# Design review: a nanobody against a cytoplasmic protein

Target, a cytoplasmic protein or one domain of it: MNYQGNEKMRDDVAEIANELYELWQKVERFEKEYGFNSTNLADRLAGRLVGTMGPKLAELNRFMADVDFQFQD

Starting nanobody, numbered sequentially: QVQLAESGGGLVQAGGSLRLSCAASGRGVEIKIMGWFRQAPGKERDFVAGIIWESGSTYYADSVKGRFTITRDNYKNTLYLQMDSLKPEDTAVYYCKGTFLPIRAGMYIYVWGQGTLVTVSS

Co-folded model of the target and the binder:
């Protein structure tokens, strides 16, 4: 049984994955506020550029989840 | 957001039975894996049982095999733990844990429930 004996390590992996999701939410809010809701051109550029972090954070989150999935069998 | 709510804990005599429930709530999320963990006073949280939601494949800690049964209800998004032949050593706070996929984010999150106390008296 893969979960038994690895609980602490898998909890630490899960924490990292959740923190990446929380950061993704901050980036999403930044992009919405500045990249789409502002009329200031500098804000819109910055918001859209920061928004490109979103897919990268999702990729890192999925990498962490894949590590966790390696221990299920 | 996703929330997990456990219920069904209580006081039971050794040899008795209890059924725990864990209701998952949250829109726009896919359930991937759910499981039960327990924590006795002064100890770390230990794995009890898990289920892969789509396939229904189940996993058990050695200490509960043959006594506990994990099941799920896809319509209610609810996880169950049937606990039979209970022993005083099963006394703990039982936690539900889930791995979810928020569809719009394409990311995985891990959520814990609040816990439900199970006390097994001799």
């Amino acid at each position: 049984m893969n979960y038994q004996g690895n609980e602490k390590m898998r909890d630490d992996v899960a924490e990292i994955a959740n923190e990446l999701y929380e950061l993704w939410q901050k980036v999403e809010r930044f992009e919405k506020e500045y990249g789409f809701n502002s009329t200031n051109l500098a804000d819109r550029l910055a918001g859209r550029l920061v928004g490109t972090m979103g897919p990268k954070l999702a990729e890192l989150n999925r990498f962490m989840a894949d590590v966790d999935f390696q221990f299920q069998d | 957001q996703v929330q997990l709510a456990e219920s069904g804990g209580g006081l039971v005599q050794a040899g008795g039975s209890l059924r725990l429930s864990c209701a998952a709530s949250g829109r726009g999320v896919e359930i991937k894996i759910m499981g039960w963990f327990r924590q006795a006073p002064g100890k770390e949280r230990d794995f009890v049982a898990g289920i892969i939601w789509e396939s229904g494949s189940t996993y058990y800690a050695d200490s509960v095999k043959g006594r506990f049964t994990i099941t799920r209800d896809n319509y209610k998004n609810t996880l169950y733990l049937q606990m039979d032949s209970l022993k005083p050593e099963d006394t703990a706070v039982y936690y539900c844990k889930g791995t979810f996929l928020p569809i719009r984010a394409g990311m995985y999150i891990y959520v814990w429930g609040q816990g439900t106390l199970v006390t097994v008296s001799s």

All structures and binding effects here were computed, and none was measured experimentally.

## 1. K32R, I33T, I52R and A105P

Binder Lys32 in CDR1 had no steady contact, while Ile33 beside it and Ile52 in CDR2 grazed target Gln72. Ala105 in CDR3 packed against target Tyr21 and Trp24. This variant was predicted to bind better and became the baseline.

Pro105 kept the same partners, Arg52 brushed target Gln72 and Asp73, and binder Tyr59 gained packing on Asp73. Arg32 and Thr33 made no steady contact. Proline may have stiffened the loop, but no substitution could be credited individually.

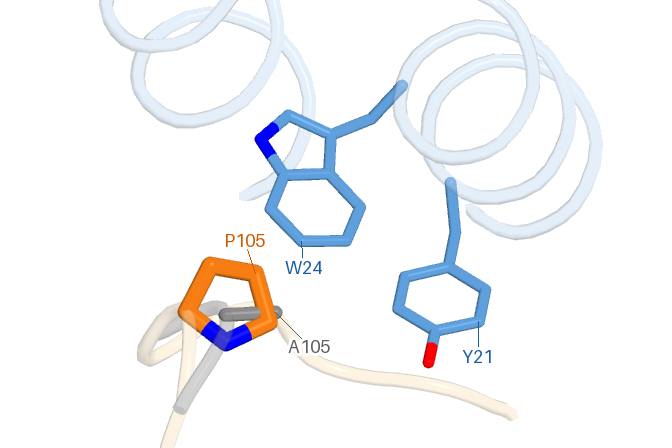
A105P beside target Tyr21 and Trp24, with the old side chain gray, the new one orange and target residues blue. Here and below, any dashes link polar atoms that lie close in one sampled model; the text follows the consensus of the predictions, so the two can differ.

## 2. P102I, P105L, M107T and Y110T

In CDR3, Pro102 touched target Tyr21, and Pro105 touched Tyr21 and Trp24. Met107 lay among target Tyr21, Trp24, Ala58 and Asn61. Tyr110 covered target Ala14, Ala17, Asn18 and Asp68, hydrogen-bonding to the last two.

The variant was far inferior by the score, with no reliable pose. Short threonines probably could not fill the space of Met107 and Tyr110.

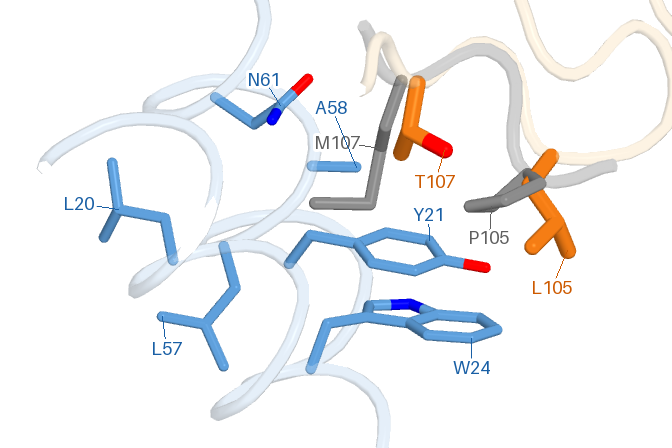
M107T and P105L with target Tyr21, Trp24, Ala58 and Asn61.

## 3. I51L and M107N

Binder Ile51 in CDR2 had no steady target contact, whereas Met107 occupied the largely hydrophobic site at target Tyr21 and Trp24. The pair was predicted to bind far worse.

The model could not place the nanobody confidently. Polar asparagine likely suited that site poorly, though Leu51 might also have disturbed the fold.

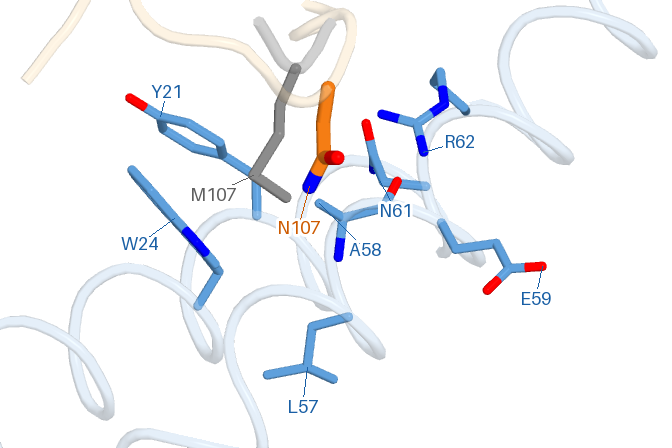
M107N among target Tyr21, Trp24, Ala58 and Asn61.

## 4. Y59F, Y108F, I109R and Y110S

Tyr59 in CDR2 touched target Met1 and Asp73. In CDR3, Tyr108 packed on target Arg62, Ala65 and Phe69, with a backbone hydrogen bond to Asn61. Ile109 touched target Tyr21, and Tyr110 covered Ala14 and Ala17.

Predicted binding was far worse, and no dependable pose emerged. Losing the ring at 110 and putting a charge at 109 were plausible causes.

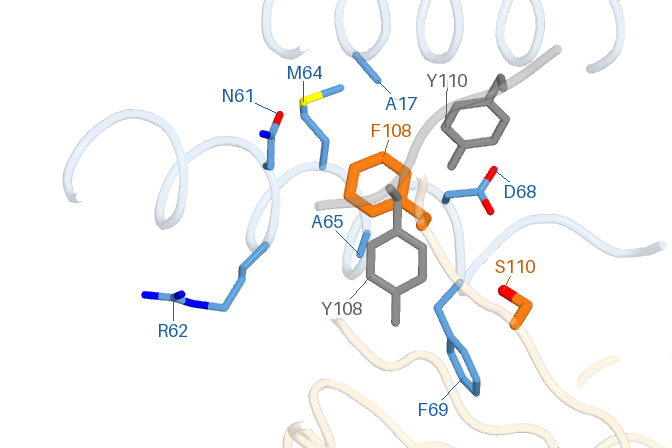
Y108F and Y110S near target Ala17, Ala65, Asp68 and Phe69.

## 5. P102I and P105F

Both CDR3 prolines rested on target Tyr21, and Pro105 also touched Trp24. The variant was superior by the score and became the baseline, retaining the first variant's Arg32, Thr33 and Arg52.

Ile102 stayed on target Tyr21, while Phe105 packed on Trp24 and made a backbone hydrogen bond to Arg62. Binder Arg52 and Tyr59 gained hydrogen bonds to the backbone of target Phe71 and Gln72, respectively, and binder Thr99 met target Phe69. Exchanging two prolines for larger hydrophobic residues may have let the whole nanobody settle more closely.

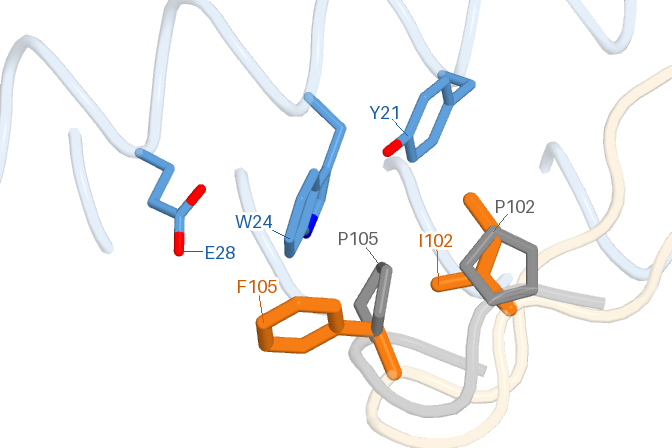
P105F and P102I beside target Tyr21, Trp24 and Glu28.

## 6. Y59P and Y110G

Binder Tyr59 held target Gln72 and Asp73, while Tyr110 spanned the helical surface from Ala14 to Asp68. This pair was predicted to bind far worse.

Pro59 had no steady contact, and Gly110 kept only the backbone bond to target Asn18. Binder Arg52 also lost its bonds to the target's tail. Removing both rings apparently weakened two separate patches.

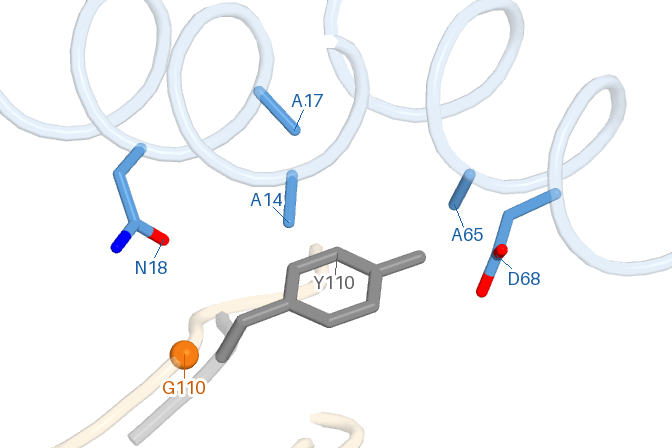
Y110G with target Ala14, Ala17, Asn18 and Asp68.

## 7. T99R, Y108S, I109T and Y110N

In CDR3, Thr99 and Tyr108 touched target Phe69, Ile109 touched Tyr21, and Tyr110 covered Ala14 and Ala17. By the score, the variant was far inferior.

Its pose was uncertain. Three consecutive small polar residues probably removed too much of the loop's packing surface.

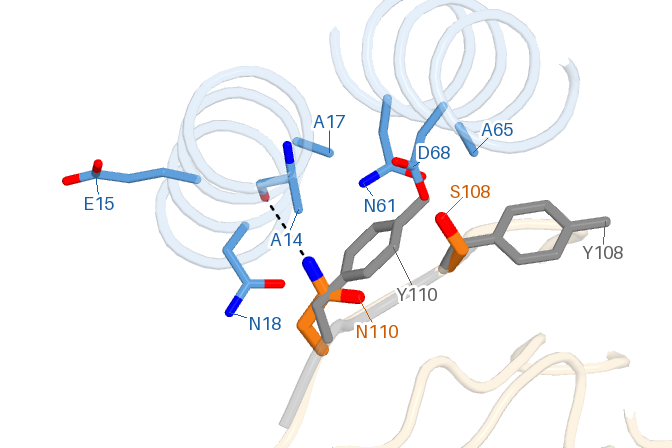
Y110N and Y108S near target Ala14, Asn18, Asn61 and Ala65.

## 8. Y59V, F105W, G106D and Y110L

Binder Tyr59 held the target's tail, Phe105 packed on Trp24, Gly106 bonded through its backbone to Arg62, and Tyr110 reached Asp68. The combination was predicted to bind far worse.

Trp105 stayed on target Trp24, and Asp106 added a salt bridge to Arg62. However, Val59 only skimmed the tail, and Leu110 lost target Ala17 and Asp68. These losses likely outweighed the new charge pair.

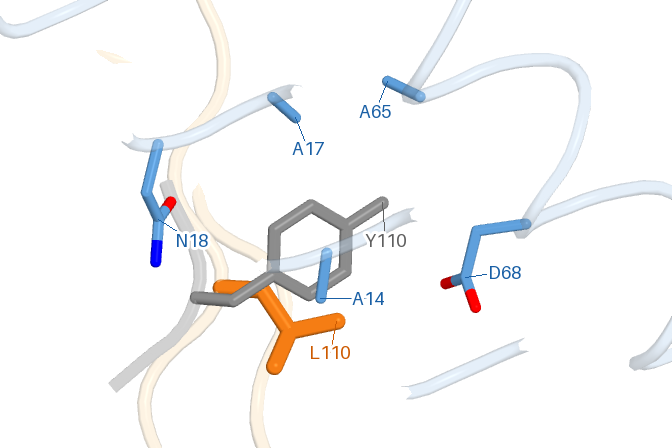
Y110L with target Ala14, Ala17, Asn18 and Asp68.

## 9. R52P, Y59P, Y108A and Y110K

Binder Arg52 bonded to the backbone of target Phe71 and Gln72, and Tyr59 to that of Gln72. Binder Tyr108 and Tyr110 covered the helices. This variant proved far inferior by the score.

The pose shifted, and Lys110 formed salt bridges with target Asp11 and Glu15. Pro52 lost contact, Pro59 moved to target Glu7, and Ala108 kept only its backbone bond. The salt bridges apparently could not replace the lost packing and hydrogen bonds.

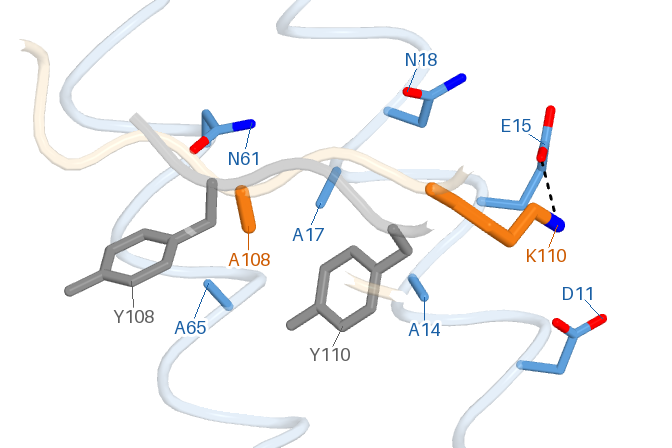
Y110K and Y108A near target Asp11, Glu15, Asn18 and Asn61.

## 10. T99R and Y110A

Binder Thr99 packed on target Phe69, and Tyr110 hydrogen-bonded to neighboring Asp68 while covering Ala14 and Ala17. Predicted binding was worse.

Arg99 formed a salt bridge with target Asp68 but approached the like-charged Arg10. Ala110 retained only the backbone bond to target Asn18. Lost ring packing, charge repulsion or both could have been responsible.

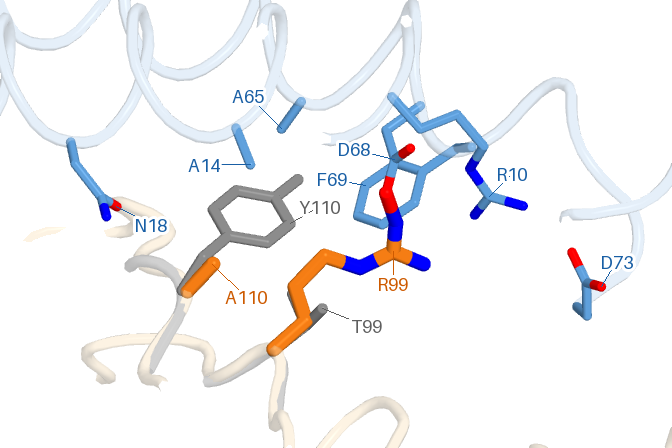
Y110A and T99R near target Arg10, Asn18, Asp68 and Phe69.

## 11. R52T and Y108M

Binder Arg52 bonded to the target's tail, and Tyr108 lay across Arg62, Ala65 and Phe69. The pair was inferior by the score.

Thr52 had no steady contact, and binder Tyr59 lost target Gln72. Met108 kept target Ala65 and Phe69 but not Arg62. Threonine was probably too short to reach the tail, and methionine only a partial substitute for a ring.

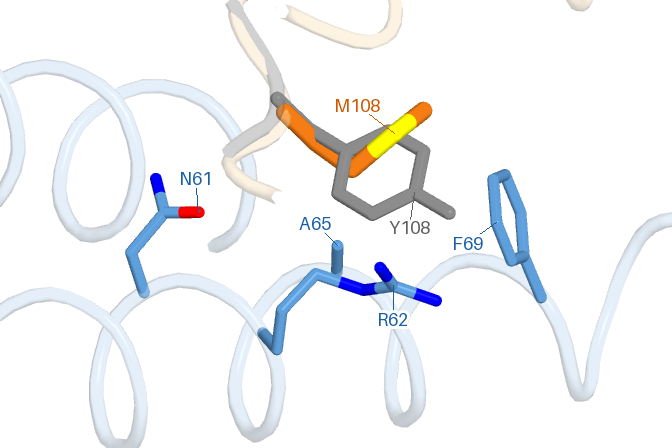
Y108M with target Asn61, Arg62, Ala65 and Phe69.

## 12. I102T, G106P, Y108R and Y110V

In CDR3, Ile102 touched target Tyr21, Gly106 bonded to Arg62, and the two tyrosines covered the helices around Ala65 and Ala14. The variant was predicted to bind far worse.

No trustworthy pose was found. Besides the loss of both rings, proline may have distorted the loop, and Arg108 may have been repelled by target Arg62.

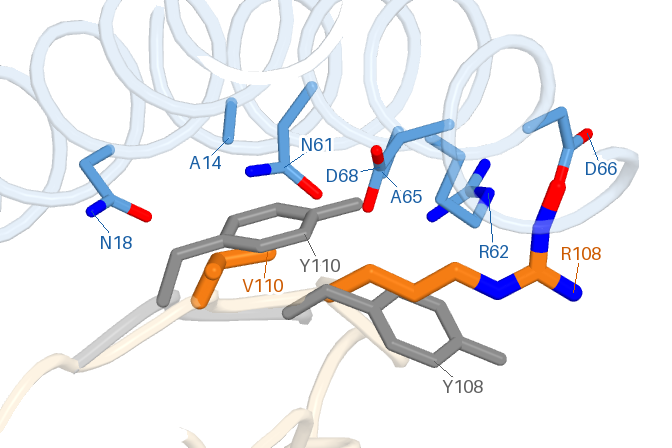
Y108R and Y110V near target Ala14, Arg62, Ala65 and Asp68.

## 13. R52Y, K97W, M107F and Y108I

Binder Arg52 bonded to the target's tail, and Lys97, at the base of CDR3, to Tyr3. Met107 sat by target Trp24, and Tyr108 reached Phe69. The score rated this variant far inferior.

Tyr52 and Trp97 traded hydrogen bonds for packing, Phe107 added target Leu57, and Ile108 lost Arg62 and Phe69. The extra aromatic bulk apparently did not compensate for the lost interactions.

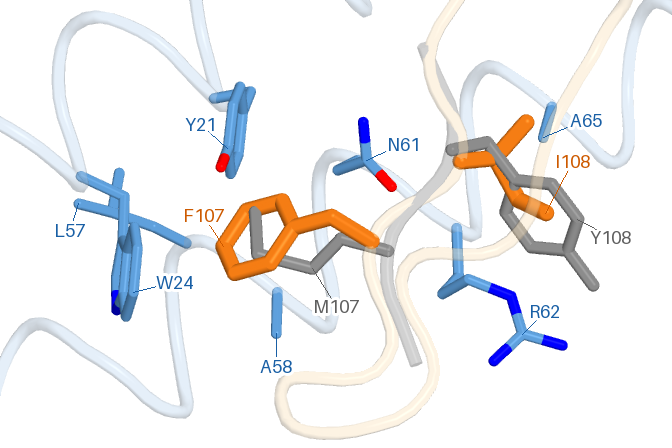
M107F and Y108I with target Tyr21, Trp24, Leu57 and Ala65.

## 14. M107W and I109M

Binder Met107 fitted among target Tyr21, Trp24, Ala58 and Asn61, and Ile109 shared Tyr21. These substitutions were predicted to bind far worse.

Trp107 additionally reached target Leu20 and Leu57, and Met109 stayed on Tyr21. Yet binder Phe105 and Gly106 both lost their backbone bonds to target Arg62, suggesting that the bulky indole displaced the loop.

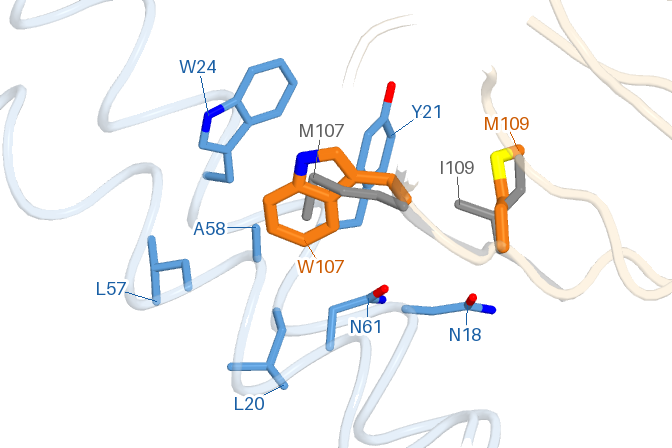
M107W and I109M with target Leu20, Tyr21, Trp24 and Leu57.

## 15. R52L and I102T

Binder Arg52 hydrogen-bonded to target Phe71 and Gln72, while Ile102 packed on Tyr21. The variant was predicted to bind worse.

Thr102 still touched target Tyr21, but Leu52 merely brushed Gln72. Binder Tyr59 lost target Gln72, and binder Thr99 lost Phe69. Leucine cannot donate side-chain hydrogen bonds, so a looser tail was the likelier cause.

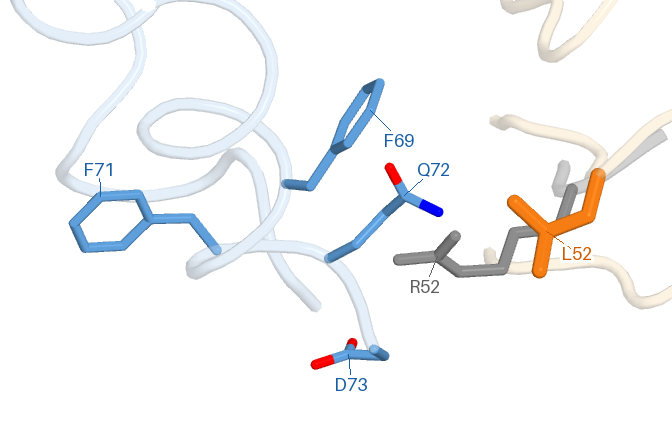
R52L near target Phe69, Phe71, Gln72 and Asp73.

## 16. R52T, Y59K, F105Y and Y110H

Binder Arg52 and Tyr59 held the target's tail, Phe105 rested on Trp24, and Tyr110 extended to Asp68. By the score, this combination was far inferior.

Tyr105 preserved the old contacts, but Thr52 and Lys59 largely released the tail, and His110 missed target Ala17 and Asp68. Weakening both regions together probably accounted for the drop.

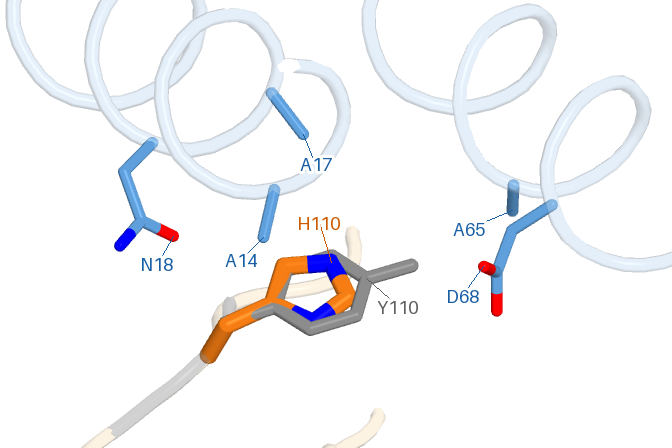
Y110H with target Ala14, Ala17, Asn18 and Asp68.

## 17. F105Y and Y108F

Binder Phe105 packed on target Trp24, and Tyr108 on Arg62, Ala65 and Phe69. The variant was predicted to bind about as well as the baseline, which was retained.

Tyr105 added a hydrogen bond to target Glu28, and Phe108 kept all the tyrosine's contacts. Unless two effects cancelled, the rings mattered more than the hydroxyls.

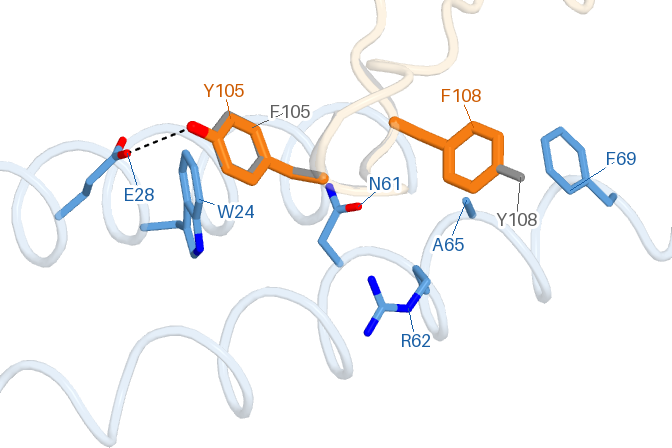
Y108F and F105Y with target Trp24, Glu28, Arg62 and Phe69.

## 18. I102F and Y108S

Binder Ile102 touched target Tyr21, while Tyr108 covered Arg62, Ala65 and Phe69. The pair came out inferior by the score.

Phe102 remained on target Tyr21, but Ser108 kept only its backbone bond to Asn61, and binder Gly106 lost target Arg62. Binder Arg32 and Thr33 picked up target Phe69, apparently without making up for the missing ring.

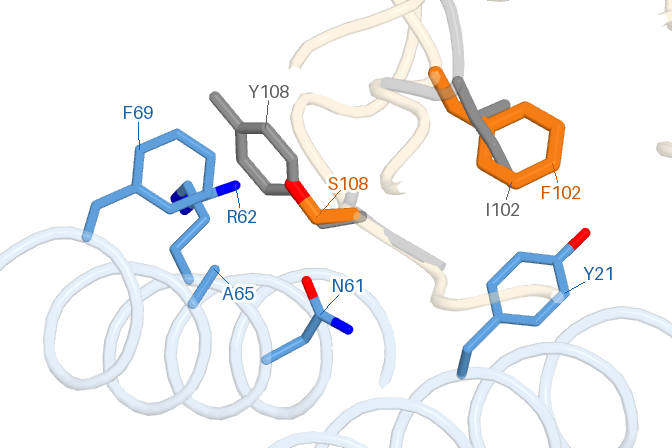
Y108S and I102F with target Tyr21, Asn61, Arg62 and Phe69.

## 19. F105Y and G106Y

Binder Phe105 packed on target Trp24, and both it and Gly106 made backbone bonds to Arg62. Predicted binding was essentially unchanged, and the baseline stood.

Tyr105 gained a hydrogen bond to target Glu28 but lost the one to Arg62. Tyr106 kept its bond and added packing on Arg62. There seemed to be room for a side chain at 106, with no net benefit here.

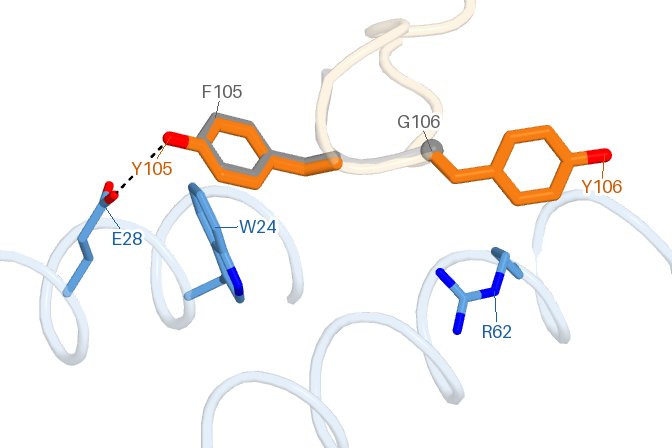
F105Y and G106Y beside target Trp24, Glu28 and Arg62.

## What the predictions favor

Variant 5 was the best design, carrying K32R, I33T, I52R, P102I and A105F relative to the start. It was predicted to bind far better than the starting nanobody, with a confidently modelled interface.

Final sequence: QVQLAESGGGLVQAGGSLRLSCAASGRGVEIRTMGWFRQAPGKERDFVAGIRWESGSTYYADSVKGRFTITRDNYKNTLYLQMDSLKPEDTAVYYCKGTFLIIRFGMYIYVWGQGTLVTVSS

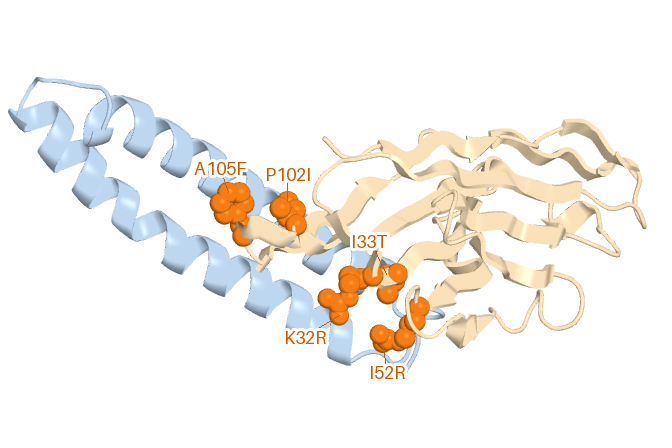
The final complex, with the target pale blue, the binder pale orange and side chains that differ from the start as orange spheres.

Every variant combined substitutions, so preferences at single positions remained inferences. The predictions favored hydrophobic CDR3 packing on the target's helices: Ile102 and Ile109 on target Tyr21, phenylalanine or tyrosine at 105 on Trp24, and flexible Met107 in the site between them and Ala58. They also favored an aromatic ring at 108 over target Arg62, Ala65 and Phe69, and Tyr110 covering Ala14 and Ala17 while bonding to Asp68.

Outside that patch, the favored design held the target's tail backbone with hydrogen bonds from binder Arg52 and Tyr59. Binder Phe37, Phe47 and Lys97 engaged target Tyr3.

The predictions argued against smaller polar or bulky aromatic residues at 107, non-aromatic residues at 108, and replacing Arg52, Tyr59 or Tyr110. New salt bridges never rescued a variant that gave up aromatic packing, and extra bulk was disfavored when it came at the expense of CDR3's backbone bonds to target Arg62.